Scientist: What surface does this minibinder cover on its target, a 2',5' RNA ligase family protein from Planococcaceae?

The target sequence is: MQAIVLRFDYQSSGAIENLQNQAKTVSINPNQIFPPHITLQTYTQAHPLELKKAVESWAESFQQLPLSFDSLGFFKQQGSFFLAPVFTKSLAELHRAVNLSTREFSGQNRYYLPDHWVPHATVINNIAPPFWGPLFARLTLEFTPFQGKGIALECWSIRQQKAQTEWCIFLGE

The starting binder is: MEFFEFNAADLIKMLTTDPEFKKKVEYFEFVDDDELEIHFKDGRVVIFLFFGERDFVLVVRRDGSVPYFPSSN

Computed backbone of the complex, before any changes:
Amino acid sequence: MQAIVLRFDYQSSGAIENLQNQAKTVSINPNQIFPPHITLQTYTQAHPLELKKAVESWAESFQQLPLSFDSLGFFKQQGSFFLAPVFTKSLAELHRAVNLSTREFSGQNRYYLPDHWVPHATVINNIAPPFWGPLFARLTLEFTPFQGKGIALECWSIRQQKAQTEWCIFLGE
Amino acid sequence: MEFFEFNAADLIKMLTTDPEFKKKVEYFEFVDDDELEIHFKDGRVVIFLFFGERDFVLVVRRDGSVPYFPSSN
Repeated sequence: MQAIVLRFDYQSSGAIENLQNQAKTVSINPNQIFPPHITLQTYTQAHPLELKKAVESWAESFQQLPLSFDSLGFFKQQGSFFLAPVFTKSLAELHRAVNLSTREFSGQNRYYLPDHWVPHATVINNIAPPFWGPLFARLTLEFTPFQGKGIALECWSIRQQKAQTEWCIFLGE
Repeated sequence: MEFFEFNAADLIKMLTTDPEFKKKVEYFEFVDDDELEIHFKDGRVVIFLFFGERDFVLVVRRDGSVPYFPSSN
């Protein structure tokens, strides 16, 4: 599986990693922790260099975007806790541009299409119901909204719940 | 699967059984079926928004921005 993800400035990534570490102290066994990111789309089997060609014509000219992480969120069916960014016009435009440029690639996830997308940065996932309460309590108390930047697009190959970076394109300053 | 129901009453029960959270909460207020307000002793107010159609919950600060999400249709 491949993904195109938005990566953040160093300080924002550090803030999310801190919350990820706190969430681990409450839970028994988090399955995997990916580097802090927002997933823009996934593909069941896409060639990384063809994905790069699809976006590289515009990506370096797309200005780095301000991000505001204002909310904690939870997906019940996945047992996933996340930070929700403010859904700005620039974030929506970046997401739409990635999906439009890669629309011919097969195996796209419908939850990452513009009509279904809930933008999120995962803190911890696959949490069993007995730990939902303690995690809600801890994260509600510990989370303070913060601001940062989306600075780069990365392509990941995900195998056996591990991500390998295939390429990185920095957005325009 | 969906053998576990998760609603505002379940969430209050989960939160109030946490000793550190319980110490800091002053009271809860139901605004409507999809919104629970939590008032902390230190003056913070957080709002739990239940999006039952999309099966997720947001926790927002009352003094913060309300998130916008695209329609599912």

Colleague: It covers an exposed strand, a neighbouring helix and nearby loops. The binder's fourth strand pairs with the target strand, while its two helices lie against the target helix. All structures and binding effects here come from computation, not experiment.

Scientist: The first mutant is M14R+D55N. What do those binder residues touch?

Colleague: Met14 rests on target Gly133. Asp55 contacts target Lys76 and Gln77, forming a backbone hydrogen bond and a salt bridge with the lysine. The mutant is predicted to bind much more weakly, so the start remains the running best. No reliable bound arrangement emerges to explain why.

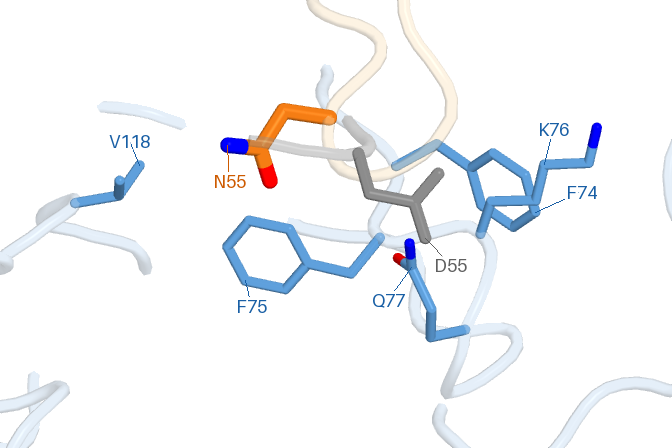
D55N beside target Phe74, Phe75, Lys76, Gln77 and Val118, with the old side chain gray, the new one orange and target residues blue. In every panel, a dashed line is a polar contact in that particular model; the discussion ignores those that don't recur across predictions.

Scientist: What about F56L+S65R?

Colleague: Phe56, on the pairing strand, touches target Phe75 and Val118, while loop residue Ser65 grazes target Asp70. This pair is predicted to bind much more tightly and becomes the running best. Leu56 keeps both partners and adds target Phe82. Arg65 forms a salt bridge with target Asp70, hydrogen-bonds to Ser68 and rests on Val86. Better shape fit, charge pairing or both could be responsible.

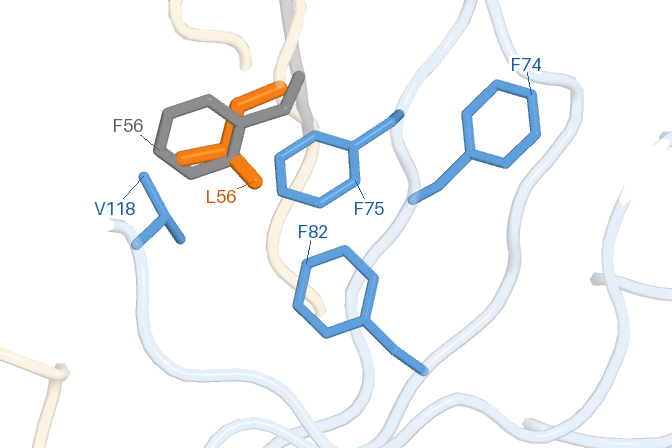
F56L beside target Phe74, Phe75, Phe82 and Val118.

Scientist: And P67A+P70A, in the binder's tail?

Colleague: Pro67 brushes target Ser71, Ala84 and Pro85, and Pro70 has no consistent partner. The mutant is predicted to bind more weakly, so both prolines stay. Ala70 reaches target Phe87, but binder Asp55 loses hydrogen bonds to the target backbone. Removing prolines may also loosen the tail.

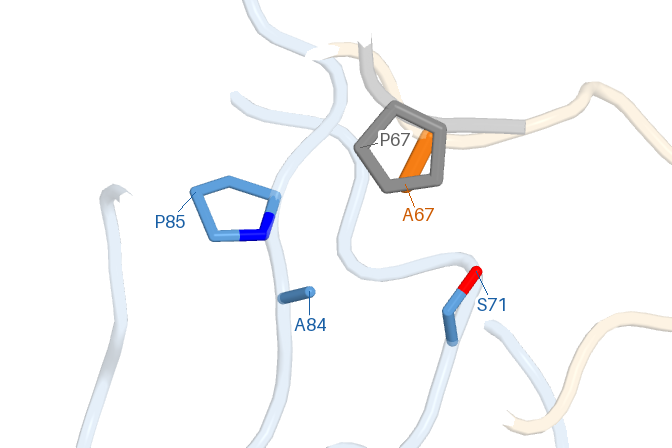
P67A beside target Ser71, Ala84 and Pro85.

Scientist: How does L11M+V60Y fare?

Colleague: Leu11, in the first helix, sits against target Phe136, and strand residue Val60 skims target Ser71. Predicted to bind more tightly, this mutant becomes the running best. Met11 keeps the same partner and Tyr60 makes only glancing contact. The benefit may be indirect, as binder Leu58 and Tyr68 now meet target Phe82 and Phe87, respectively.

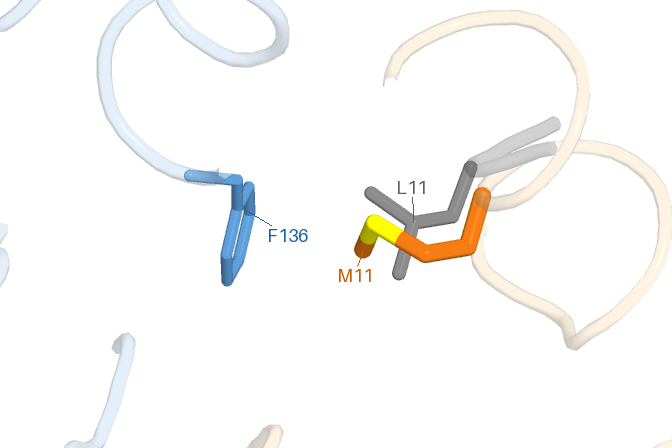
L11M beside target Phe136.

Scientist: What happens with F3S+K24I?

Colleague: Phe3 grazes target Lys76, and Lys24, in the second helix, leans on target Leu141. The pair is predicted to bind much more weakly and is dropped. Ser3 has no lasting contact, while Ile24 still meets that leucine. These small differences don't explain so large a loss.

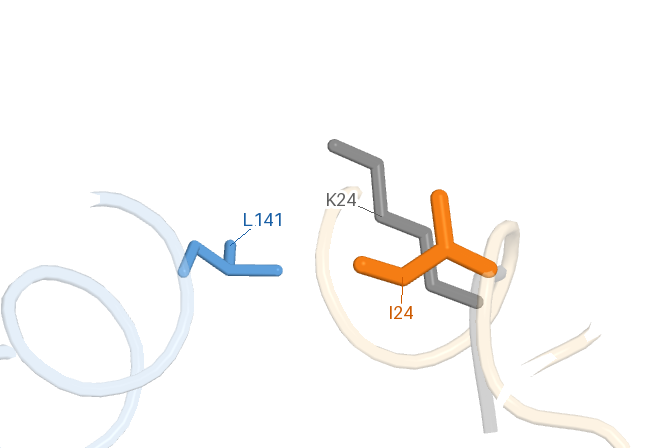
K24I beside target Leu141.

Scientist: And F6L+M14R?

Colleague: Loop residue Phe6 touches target Phe74, Lys76, Trp132 and Phe136, while Met14 now touches target Trp132 and Gly133. This mutant is predicted to bind more tightly, and both mutations carry forward. Leu6 retains only target Phe74 and Lys76, and Arg14 just brushes Gly133, so the contacts don't explain the gain. M14R is evidently acceptable in this combination.

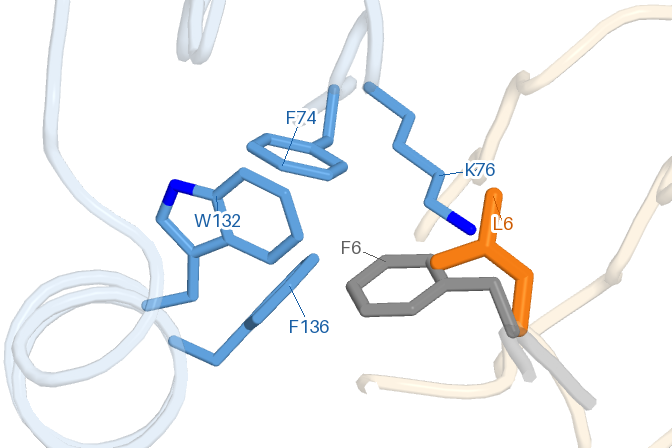
F6L beside target Phe74, Lys76, Trp132 and Phe136.

Scientist: What does F21Y+V57S do?

Colleague: Phe21, in the second helix, covers target Ala137, Thr140 and Leu141. Val57 pairs its backbone with target Phe74 and nestles against that residue and Phe136. The mutant is predicted to bind much more weakly and is set aside. The binder sits differently, with Tyr21 hydrogen-bonding to target Thr140 and Ser57 losing steady contact. Added polarity may disturb either hydrophobic site.

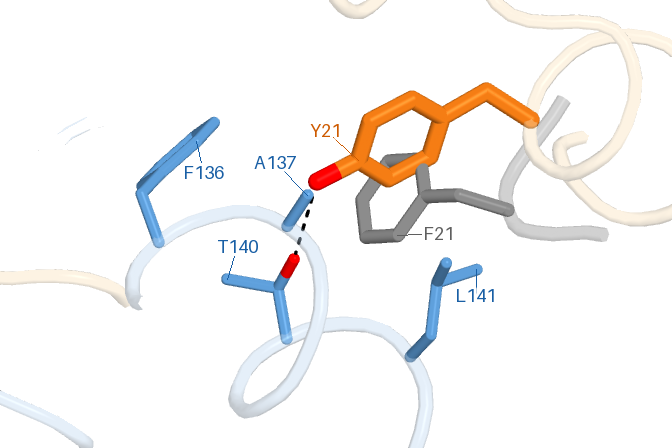
F21Y beside target Phe136, Ala137, Thr140 and Leu141, with the old binder laid onto the new pose.

Scientist: What about L15I+R65A?

Colleague: Leu15, in the first helix, lies on target Phe136 and Ala137, and Arg65 currently rests on target Val86. This pair is predicted to bind much more weakly, leaving the running best unchanged. It finds no dependable placement. Isoleucine's branching near the backbone may fit poorly, and alanine lacks arginine's reach, but their effects can't be separated.

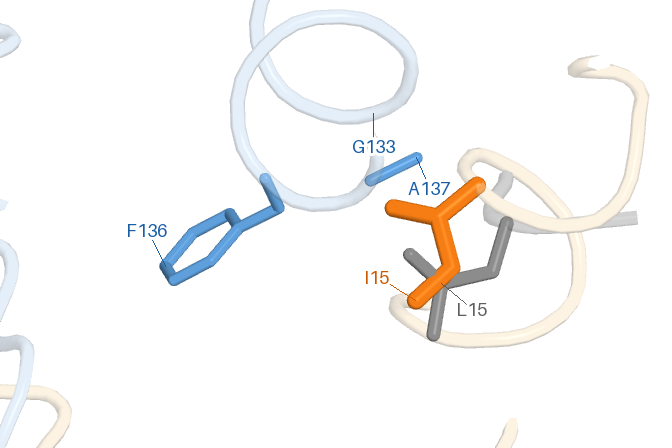
L15I beside target Gly133, Phe136 and Ala137.

Scientist: And F4M+K23N+F48Y?

Colleague: Loop residue Phe4 touches target Trp132 and Phe136 and makes a backbone hydrogen bond to Lys76. Helix residue Lys23 has no regular partner, and Phe48, on the third strand, meets target Phe136. Predicted to bind much more weakly, the mutant is discarded. Its position is uncertain. Losing a ring or burying a hydroxyl near that target phenylalanine could be costly.

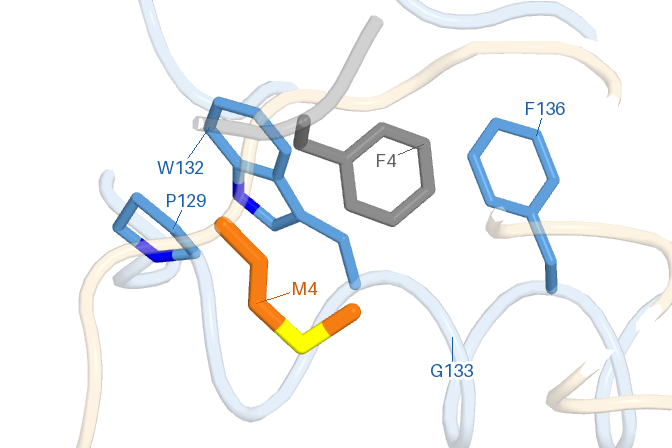
F4M beside target Pro129, Trp132, Gly133 and Phe136, with the mutant laid onto the earlier design's pose.

Scientist: How about V59K+P67H?

Colleague: Val59 sits against target Leu72 and pairs with its backbone, while Pro67 skims target Ser71. The mutant is predicted to bind much more weakly and isn't kept. No convincing complex emerges. Lysine may put a charge into hydrophobic surroundings, though losing the proline could also matter.

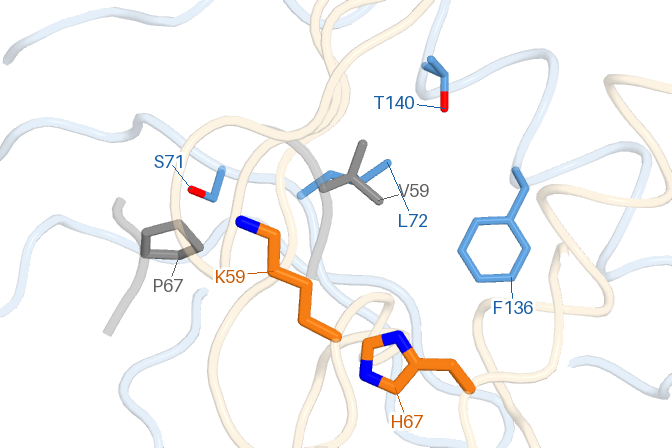
V59K+P67H beside target Ser71, Leu72, Phe136 and Thr140, with the mutant laid onto the earlier design's pose.

Scientist: What comes of R65K+Y68A?

Colleague: Arg65 touches target Val86, and tail residue Tyr68 touches target Phe87 and Pro119. The pair is predicted to bind about as tightly as the running best, which stays. Lys65 grazes target Asp70 and Ser71, and Ala68 hardly reaches Phe87. The lost packing seems dispensable, or is offset as binder Pro67 settles against target Ser71.

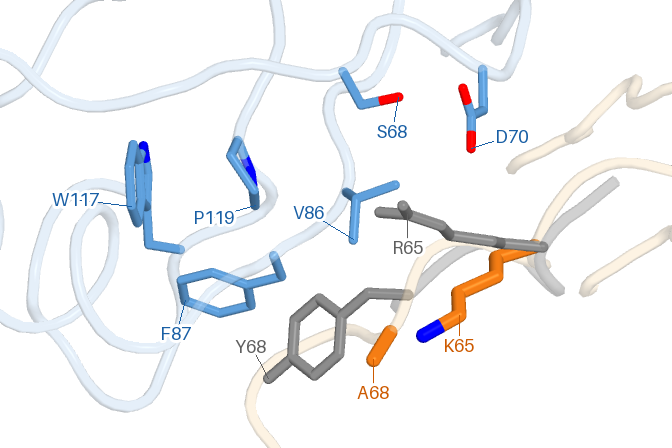
R65K+Y68A beside target Ser68, Asp70, Val86, Phe87, Trp117 and Pro119.

Scientist: And V57T+P70E?

Colleague: Val57 contacts target Phe74 and Phe136, and Pro70 now rests on target Val118. Predicted binding is essentially unchanged, and neither mutation is adopted. Thr57 keeps the backbone bond to target Phe74 and the packing against Phe136, while Glu70 meets target Thr88. Threonine, unlike serine, shares valine's branched shape, which may preserve the pairing.

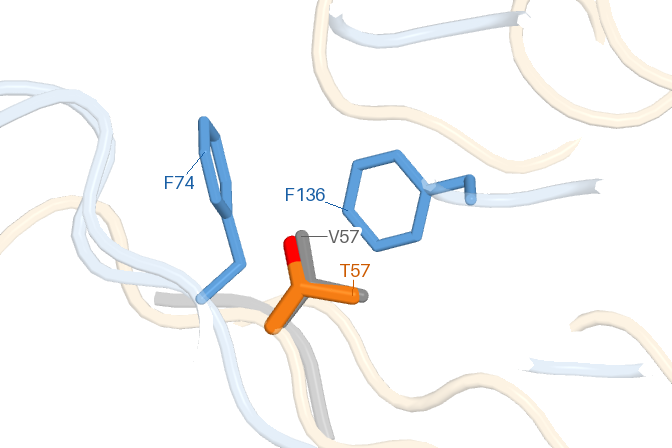
V57T beside target Phe74 and Phe136.

Scientist: What about L15F+K24R+R61F?

Colleague: Leu15 meets target Phe136 and Ala137, Lys24 meets target Leu141, and strand residue Arg61 meets target Pro145. This mutant is predicted to bind much more weakly and is dropped. Phe61 adds target Leu72 and Phe143, and Arg24 keeps its partner, but binder Phe15 and Asp18 both lose target Ala137. Perhaps the larger ring prevents the helices from seating closely.

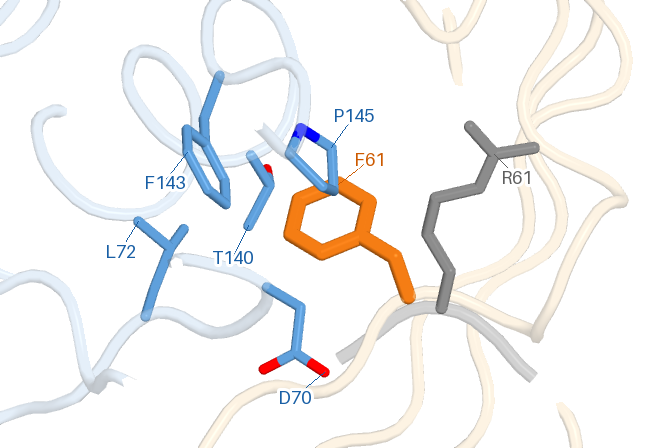
R61F beside target Asp70, Leu72, Thr140, Phe143 and Pro145.

Scientist: How does F48Y+R65Q fare?

Colleague: Phe48 lies against target Phe136, and Arg65 against target Val86. The pair is predicted to bind much more weakly, so the running best holds. There is no trustworthy bound structure. Both mutants containing F48Y fare this way, which suggests a poorly accommodated hydroxyl, though neither isolates it.

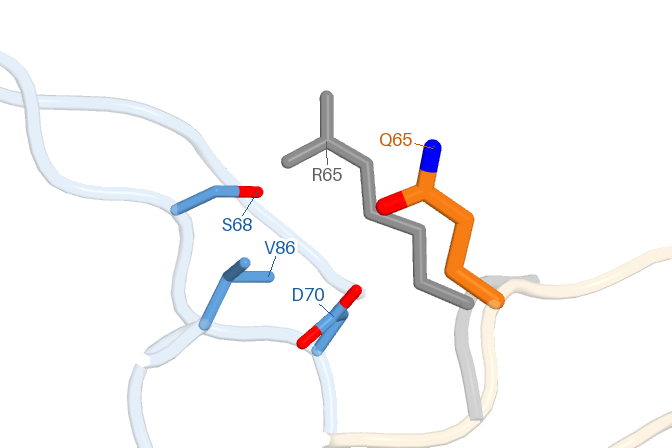
R65Q beside target Ser68, Asp70 and Val86.

Scientist: And L15Q+V57T+R65L?

Colleague: Leu15 touches target Phe136 and Ala137, Val57 touches target Phe74 and Phe136, and Arg65 touches target Val86. Predicted to bind much more weakly, this mutant is left behind. It has no reliable placement. Since V57T is tolerated alongside P70E, polar Gln15 on the hydrophobic patch is a likelier cause, though Leu65 may contribute.

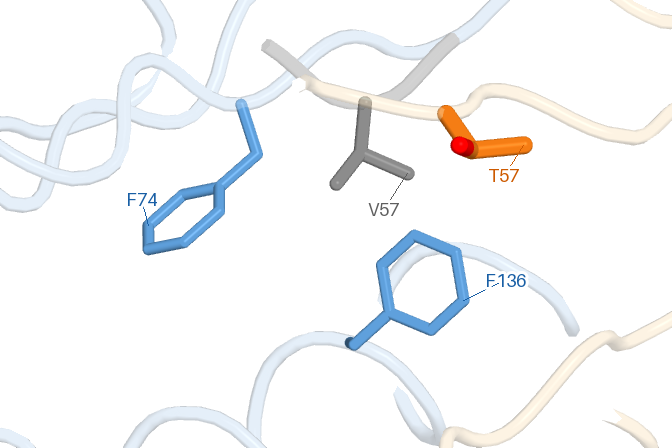
V57T beside target Phe74 and Phe136.

Scientist: What happens with E20A+D55N+Y68H?

Colleague: Helix residue Glu20 brushes target Leu141. Asp55 pairs with the backbone of target Lys76 and hydrogen-bonds to Gln77, and Tyr68 covers target Phe87 and Pro119. The mutant is predicted to bind more tightly and becomes the running best. Asn55 keeps the backbone pairing, Ala20 has no steady partner, and His68 only grazes target Phe87. The gain may lie elsewhere, as binder Arg65 hydrogen-bonds to target Ser68, Leu56 regains target Val118, and Pro70 meets target Trp117.

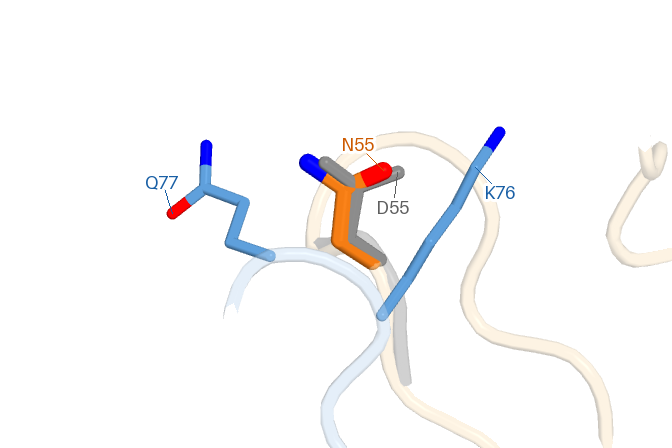
D55N beside target Lys76 and Gln77.

Scientist: How about F4W+R61P?

Colleague: Phe4 sits against target Trp132 and Phe136, and Arg61 against target Pro145. The pair is predicted to bind much more weakly and isn't adopted. Its bound position is unresolved. Tryptophan may be too bulky, or proline may distort the pairing strand.

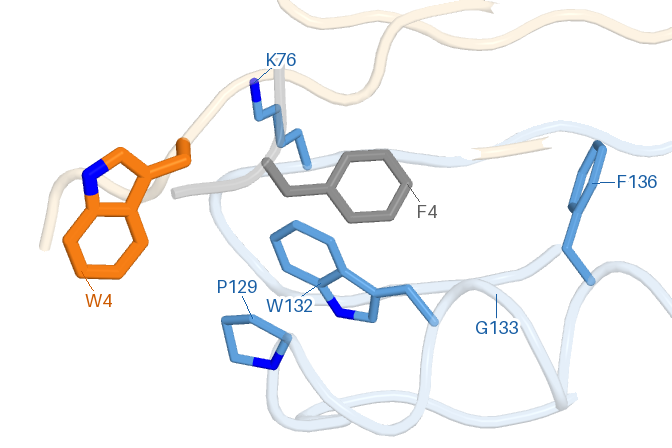
F4W beside target Lys76, Pro129, Trp132, Gly133 and Phe136.

Scientist: And F21Q+H68F+S71P?

Colleague: Phe21 covers target Ala137, Thr140 and Leu141. In the binder's tail, His68 skims target Phe87 and Ser71 touches target His116. This mutant is predicted to bind much more weakly and is rejected. No clear complex emerges. Losing the ring at position 21 plausibly removes a hydrophobic anchor, although the tail mutations could contribute.

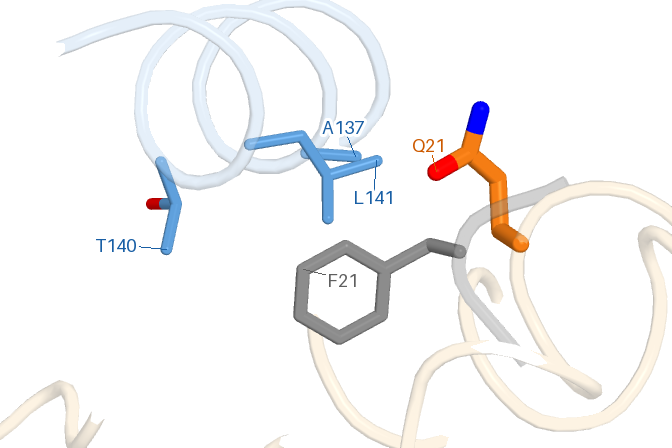
F21Q beside target Ala137, Thr140 and Leu141, with the mutant laid onto the earlier design's pose.

Scientist: Which design is best overall?

Colleague: The one carrying F6L+L11M+M14R+E20A+D55N+F56L+V60Y+S65R+Y68H. It is predicted to bind much more tightly than the start, with a confidently modelled interface.

Its sequence is: MEFFELNAADMIKRLTTDPAFKKKVEYFEFVDDDELEIHFKDGRVVIFLFFGERNLVLVYRRDGRVPHFPSSN

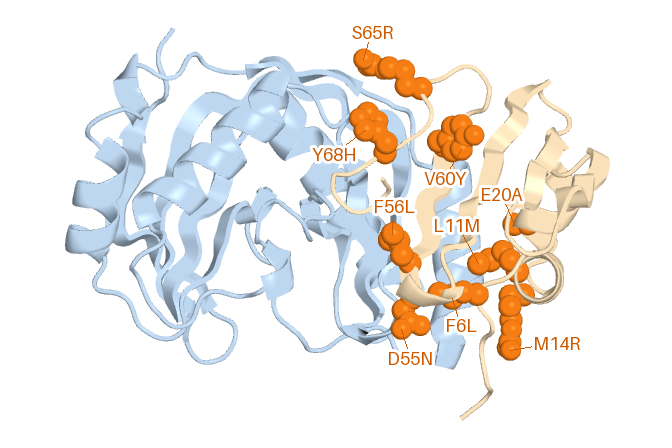
The final complex, with the target pale blue, the binder pale orange and side chains that differ from the start as orange spheres.

Scientist: So what does this target want from a binder?

Colleague: The predictions favor a strand whose positions 55, 57 and 59 pair with the backbones of target Lys76, Phe74 and Leu72. Position 55 needs no negative charge, leucine suits 56, and compact branched side chains suit the others: valine or threonine at 57, valine at 59.

They also favor closely fitted hydrophobic cover over the target helix around Phe136 and Leu141, supplied by binder Phe4, Met11, Leu15, Phe21, Phe40 and Phe48. At the rim, a long positive side chain at binder position 65 can approach target Asp70, while position 68 seems permissive.

Because the mutations come in groups, individual preferences remain inferences. Still, the predictions favor keeping Pro67 and avoiding added polarity or altered shape at binder positions 4, 15, 21 and 48, along with serine at 57, lysine at 59 and proline at 61.